# Designing a minibinder for a cyclic nucleotide-binding domain-containing protein

The starting design is an 86-residue helical minibinder that cannot be placed with any certainty on its target, a cyclic nucleotide-binding domain-containing protein from Hyphomicrobiales.

Target sequence: MTLEEDIDLFRQVPLLADFTDEQLRLLAFGSEDRVLAAGTVLFEAGDRGSTAYLVGSGRIELRSADDRQLLAMVKPGALIGETALMTETVCQNRAVAGEETEIVQIRRSLFRRILREYPDLAVRIYQSYADRLKGTIRDLNRVRDSLVAIDPEAGEPFTDSLGEDG

Starting design: EEEEEEEERERLRELLKEFDKIIEKLDKGLERFDDFLEDYIDNGDDDFEDFIEGLRLGARFMPDDPQDVIDDFSVAVERFRRRRRR

This is the structural model for those sequences.
Amino acid sequence: MTLEEDIDLFRQVPLLADFTDEQLRLLAFGSEDRVLAAGTVLFEAGDRGSTAYLVGSGRIELRSADDRQLLAMVKPGALIGETALMTETVCQNRAVAGEETEIVQIRRSLFRRILREYPDLAVRIYQSYADRLKGTIRDLNRVRDSLVAIDPEAGEPFTDSLGEDG
Amino acid sequence: EEEEEEEERERLRELLKEFDKIIEKLDKGLERFDDFLEDYIDNGDDDFEDFIEGLRLGARFMPDDPQDVIDDFSVAVERFRRRRRR
Repeated sequence: MTLEEDIDLFRQVPLLADFTDEQLRLLAFGSEDRVLAAGTVLFEAGDRGSTAYLVGSGRIELRSADDRQLLAMVKPGALIGETALMTETVCQNRAVAGEETEIVQIRRSLFRRILREYPDLAVRIYQSYADRLKGTIRDLNRVRDSLVAIDPEAGEPFTDSLGEDG
Repeated sequence: EEEEEEEERERLRELLKEFDKIIEKLDKGLERFDDFLEDYIDNGDDDFEDFIEGLRLGARFMPDDPQDVIDDFSVAVERFRRRRRR
């Protein structure tokens, strides 16, 4: 794939939506293109992750560790391993090319270097993660409140009276 | 019958304790995340490694799919409602 093709792929990724064209060009320049033959294993469950993979063509199958179950099919434009760009992770699934597949590899070190060069981008990414976490907390509290409605006395928040057994 | 109702109430209390533990962990993570962000904005590039460490810590509190966490708890609540069916 060409540099311009890589940039066009990056524009499809929600995480990369806050990147400027210049920042996408830097990301594409430092990224690595690979062609995987059908059946190639990209990673195993339990592998340490420091790389995200963007599918350019073909498809990647996410499978259970024992390879018995197809869990998801990753199509062109989708990014695998977004969390690996932020922190050390352990791959939860086995990833296999379902056909001849082109991918773009983005290393955590490259992603961090771009964030270092562009503080405003780093702030925007932080805020996006914080907003998502706030949303999760809000939704969990909503579910918790519905449980409290079943028995209001059991749901007394963070007081010793809630934790006291009769 | 009184024992059965008391047992269900105790199970509800345990489920609520698990909710509160997870929510508290997420709140603490968000608080640390906001603190690192504010420090970075105020102090600039000199704290970049601290900023990256804050991002790394924040990401550890982020589930891979937040909707899955919500769905798991929703299923637990619905299971409890079915047991307690009026």

All structures and effects described here come from computation, and none was measured in an experiment. Each step makes replacements in the working design, the best binder so far, and is compared with it.

## Step 1: M to W at position 62, F to A at position 80

What follows from adding an aromatic side chain to helix 2 and removing one from helix 3?

Prediction: The design performs about the same in silico. Neither version has a reliable placement, and the replacements are dropped.

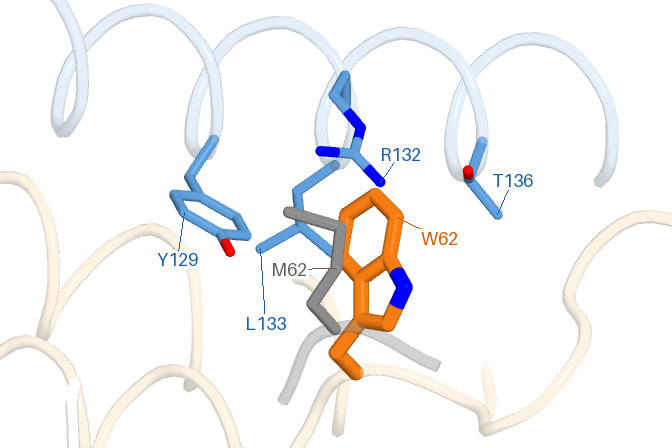
M to W at position 62, with the old side chain gray, the new one orange, and target Y129, R132, L133 and T136 blue. Throughout, dashed lines are the polar contacts of just the one model drawn; some don't hold up in repeat predictions, and the text doesn't count them.

## Step 2: L to G at position 26, D to Q at position 34

How does the binder fare when helix 1 gives up a leucine and a negative charge?

Prediction: It underperforms in silico, so the starting design stays. Glycine may destabilize the helix, but there are no trustworthy contacts to explain the result or separate the replacements.

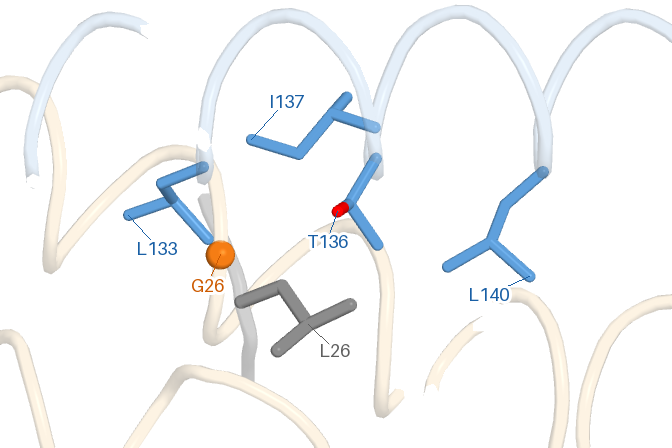
L to G at position 26, with target L133, T136, I137 and L140.

## Step 3: L to Y at position 15, E to R at position 49

Does a tyrosine in helix 1, with a charge reversal in helix 2, matter?

Prediction: The pair is computed to be neutral and is set aside. How the binder sits remains unresolved.

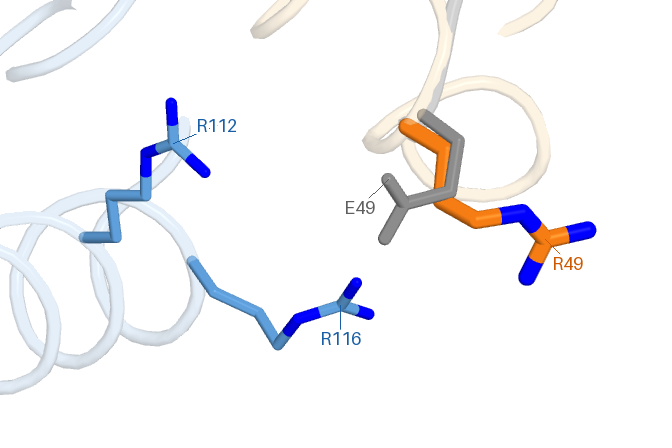
E to R at position 49, with target R112 and R116.

## Step 4: D to G at position 20, L to Y at position 37

What do a glycine and a tyrosine bring to helix 1?

Prediction: Little change in affinity is expected. The binder still lacks a dependable orientation, and neither replacement is kept.

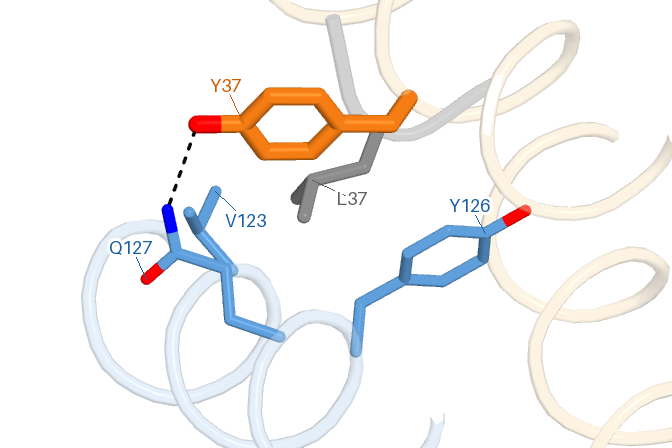
L to Y at position 37, with target V123, Y126 and Q127.

## Step 5: M to L at position 62

How does leucine compare with methionine in helix 2?

Prediction: The modelled interface improves, and this becomes the working design. The binder now takes a defined position, with its L62 against target Y129 and L133. Since tryptophan brought no gain as part of step 1, a compact, branched side chain may suit this hydrophobic patch best.

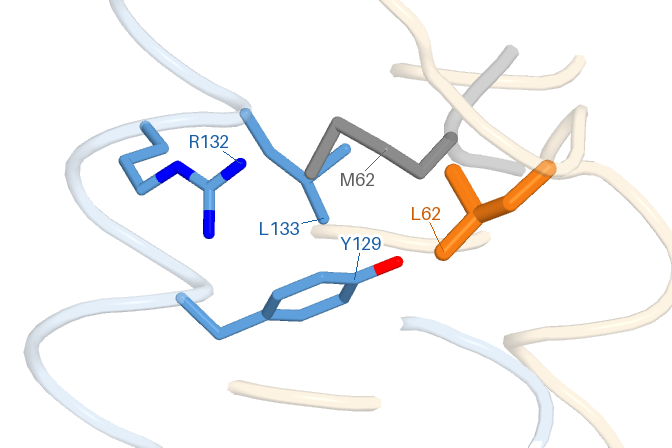
M to L at position 62, with target Y129, R132 and L133.

## Step 6: I to M at position 52, G to L at position 58

What happens when both of these helix 2 positions reach farther out?

Prediction: The pair is expected to enhance affinity greatly and is carried forward. Binder I52 only grazes target R112 and Y126, whereas M52 nestles against M86, F111, R112 and L115. Binder G58 has no lasting contact, whereas L58 meets target Y126, Y129, A130 and L133. Elsewhere, binder D20 reaches target R144, binder D45 forms a salt bridge with target R116, and binder F33 leaves target Y129 while gaining a backbone hydrogen bond to Y126.

Both replacements probably bury more hydrophobic surface, and leucine also favors a helix more than glycine does. Their shares of the gain are unknown.

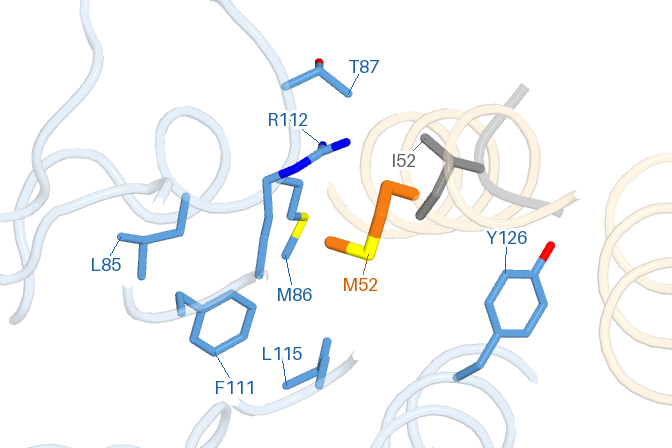
I to M at position 52, with target M86, F111, R112, L115 and Y126.

## Step 7: F to N at position 48

Can a small polar amide stand in for this helix 2 ring?

Prediction: The modelled interface deteriorates sharply, so F48 stays. Binder F48 lies against target R112, L115 and R116, and with N48 the whole binder loses its reliable placement. The ring likely covers the leucine and the nonpolar stems of the arginines, which asparagine would do poorly.

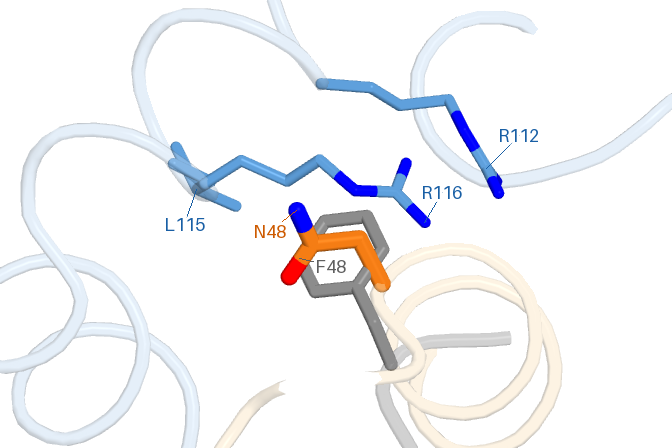
F to N at position 48, with the variant overlaid on the earlier design's pose beside target R112, L115 and R116.

## Step 8: R to K at position 56, F to I at position 73

What if helix 2 keeps its charge and helix 3 its hydrophobicity, but in different shapes?

Prediction: The variant is level in silico and is not adopted. Binder K56, like R56, touches target T83 and M86 and hydrogen-bonds to T87, and it adds a bond to the E88 backbone. Binder I73 meets target V143 more fully than F73 does. Losses elsewhere, including binder F19 against target L140, may offset these gains.

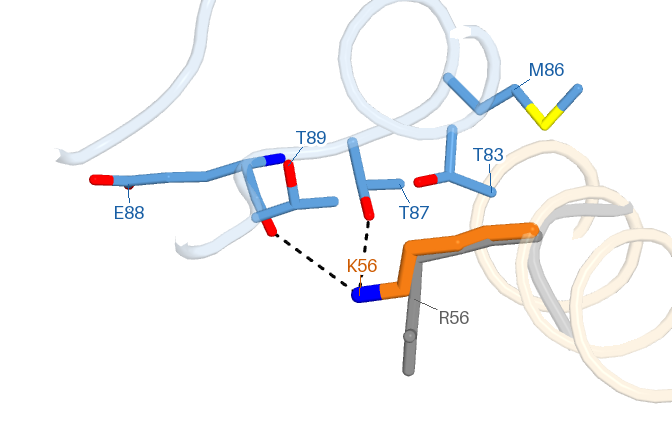
R to K at position 56, with target T83, M86, T87 and E88.

## Step 9: L to I at position 16, F to I at position 19

How do isoleucines do on neighboring turns of helix 1?

Prediction: They are computed to be favorable, and both join the working design. Binder I16 keeps the leucine's contacts with target L147 and V148 but trades R144 for A154 and G155. Binder I19 touches target L140, V143 and R144, as F19 does. Binder L12 and V77 also gain target I150 and S146, respectively, while binder L55 loses target Y129. Together, the isoleucines may fit this helical stretch of the target more snugly.

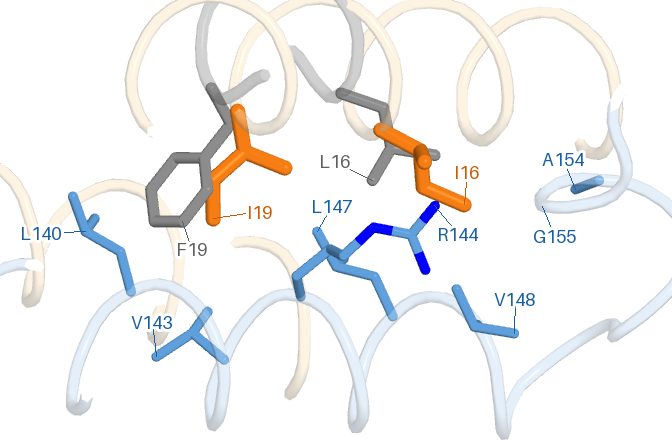
L to I at position 16 and F to I at position 19, with target L140, V143, R144, L147, V148, A154 and G155.

## Step 10: R to L at position 9

Does the charge at this early helix 1 position matter?

Prediction: Expected affinity is about unchanged, and R9 remains. Binder R9 touches target A154 and forms a salt bridge with D151, while L9 rests on P152. Binder R13 picks up salt bridges with target D151 and E153, which may compensate.

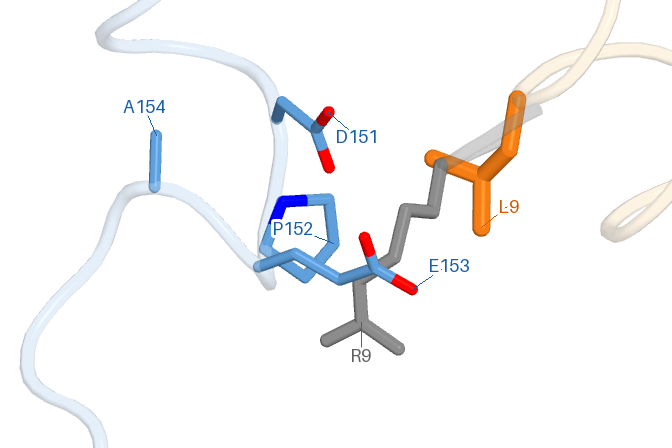
R to L at position 9, with target D151, P152, E153 and A154.

## Step 11: R to E at position 13, P to V at position 63

What comes of reversing a helix 1 charge and replacing a loop proline?

Prediction: The modelled interface holds steady, and the working design stands. Binder residue 13 touches target A154 with either charge, and V63 loses only the proline's glancing contact with target T136. Both positions seem peripheral.

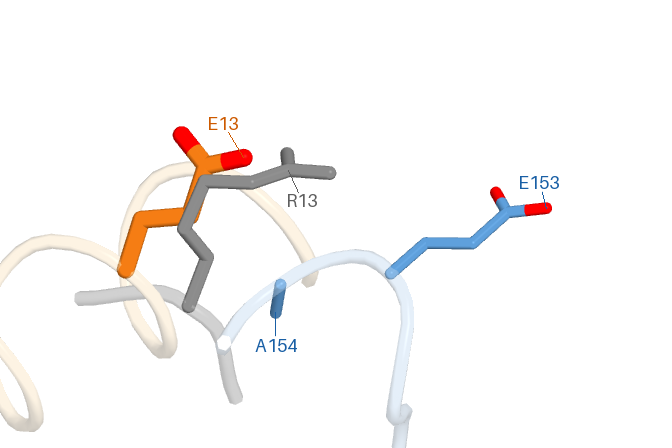
R to E at position 13, with target E153 and A154.

## Step 12: D to F at position 45, R to A at position 84

How do nonpolar residues serve in place of charges in helices 2 and 3?

Prediction: The pair is expected to reduce affinity and is discarded. Binder F45 reaches target P119 and V123 but forfeits the aspartate's salt bridge with R116. Binder R84 lies against target I150 and pairs with D151, whereas A84 merely brushes I150. Binder R56 also loses its hydrogen bond to target T87. The new packing apparently cannot repay these combined losses.

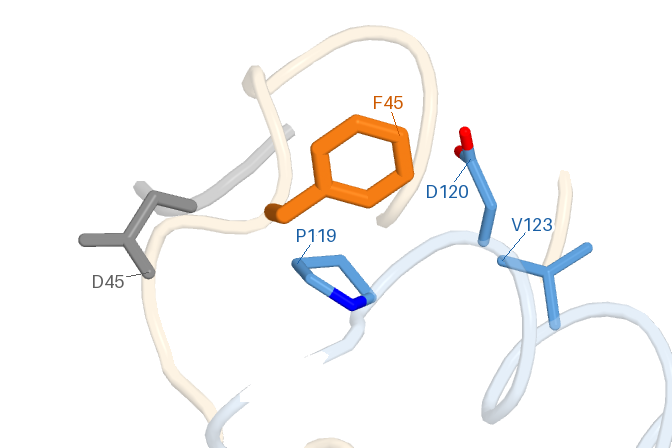
D to F at position 45, with the old binder overlaid on the new pose beside target P119, D120 and V123.

## Step 13: F to A at position 33, A to S at position 59

What is the effect of removing a ring from helix 1 and adding a hydroxyl to helix 2?

Prediction: The variant outperforms the working design in silico and replaces it. Binder A33 loses the ring's contact with target L133 but retains the packing and backbone hydrogen bond with Y126. Binder S59 keeps the alanine's contacts with target M86 and Y129 and adds a hydrogen bond to E82. Binder L55 also regains target Y129. The new bond, relief of crowding, or both could be responsible.

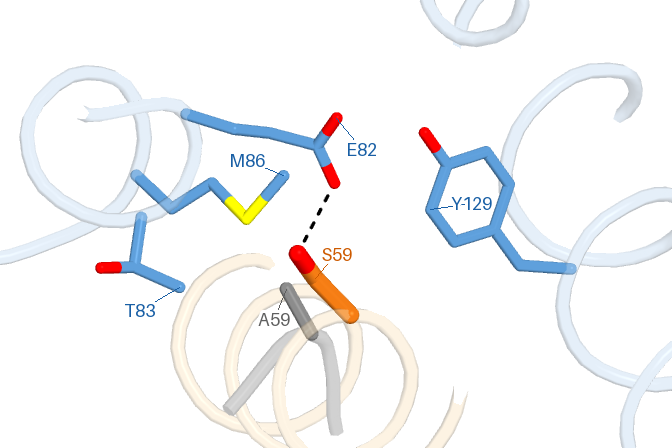
A to S at position 59, with target E82, T83, M86 and Y129.

## Step 14: D to E at position 20, A to P at position 33

How does helix 1 respond to a longer acid and a proline?

Prediction: The pair is computed to be strongly unfavorable and is rejected. Binder E20 preserves the aspartate's salt bridge with target R144. Binder P33 still touches target Y126, but the backbone hydrogen bond disappears. Binder M52 also loses target F111 and R112. Proline lacks an amide hydrogen and distorts helices, making it the likelier cause, though it is not tested alone.

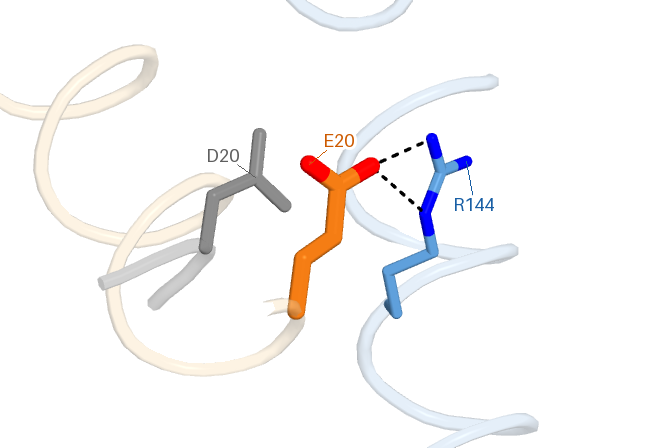
D to E at position 20, with the old binder overlaid on the new pose beside target R144.

## Step 15: L to Y at position 37

What does this helix 1 replacement from step 4 do alone, now that the binder has a defined position?

Prediction: It is computed to be neutral, and L37 is retained. Binder L37 touches target V123 and Y126, while Y37 keeps only Y126. Binder D34 gains hydrogen bonding to target Y126, but binder Y40 and L55 lose target V123 and Y126, respectively. These shifts plausibly cancel.

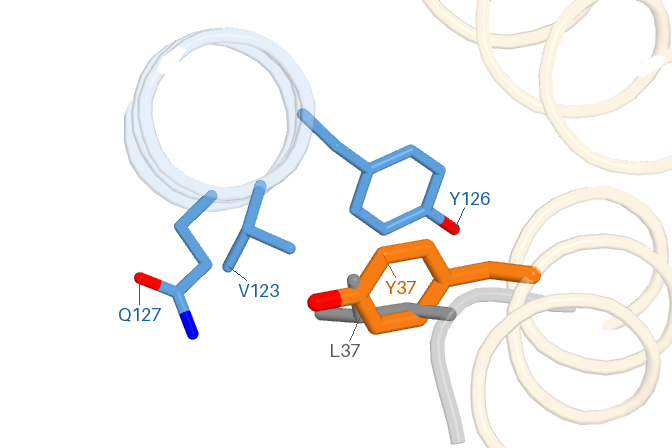
L to Y at position 37, with target V123, Y126 and Q127.

## The final design and what the target wants

The best design is that of step 13, which carries I16, I19, A33, M52, L58, S59 and L62. It far outperforms the start in silico, and its interface is predicted with confidence.

Final design: EEEEEEEERERLRELIKEIDKIIEKLDKGLERADDFLEDYIDNGDDDFEDFMEGLRLLSRFLPDDPQDVIDDFSVAVERFRRRRRR

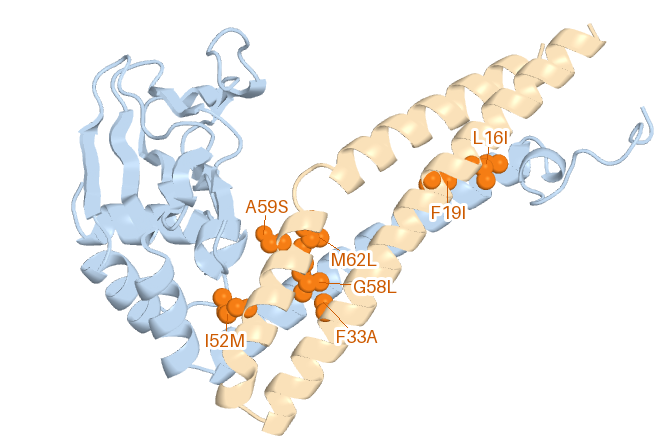
The whole final complex, with the target pale blue, the binder pale orange, and side chains that differ from the start as orange spheres.

The predictions favor a hydrophobic face on binder helix 2: an aromatic ring at 48 against target R112, L115 and R116, a flexible methionine at 52 reaching target M86 and F111, and leucines at 58 and 62 around target Y129. On helix 1, they favor isoleucines at 16 and 19 along the target's L140 to V148 stretch. A small residue at 33 is favored together with a serine at 59 that bonds to target E82.

Polar contacts complete the modelled interface, with binder D20, D45, R56 and R84 meeting target R144, R116, T87 and D151, respectively. Binder positions 9, 13, 37, 56, 63 and 73 tolerate the alternatives tried.

The predictions argue against a small polar residue at 48 and against removing the charges at 45 and 84 together. Glycine at 26 and proline at 33, both poor helix formers, also look best avoided, although each appears only alongside another replacement.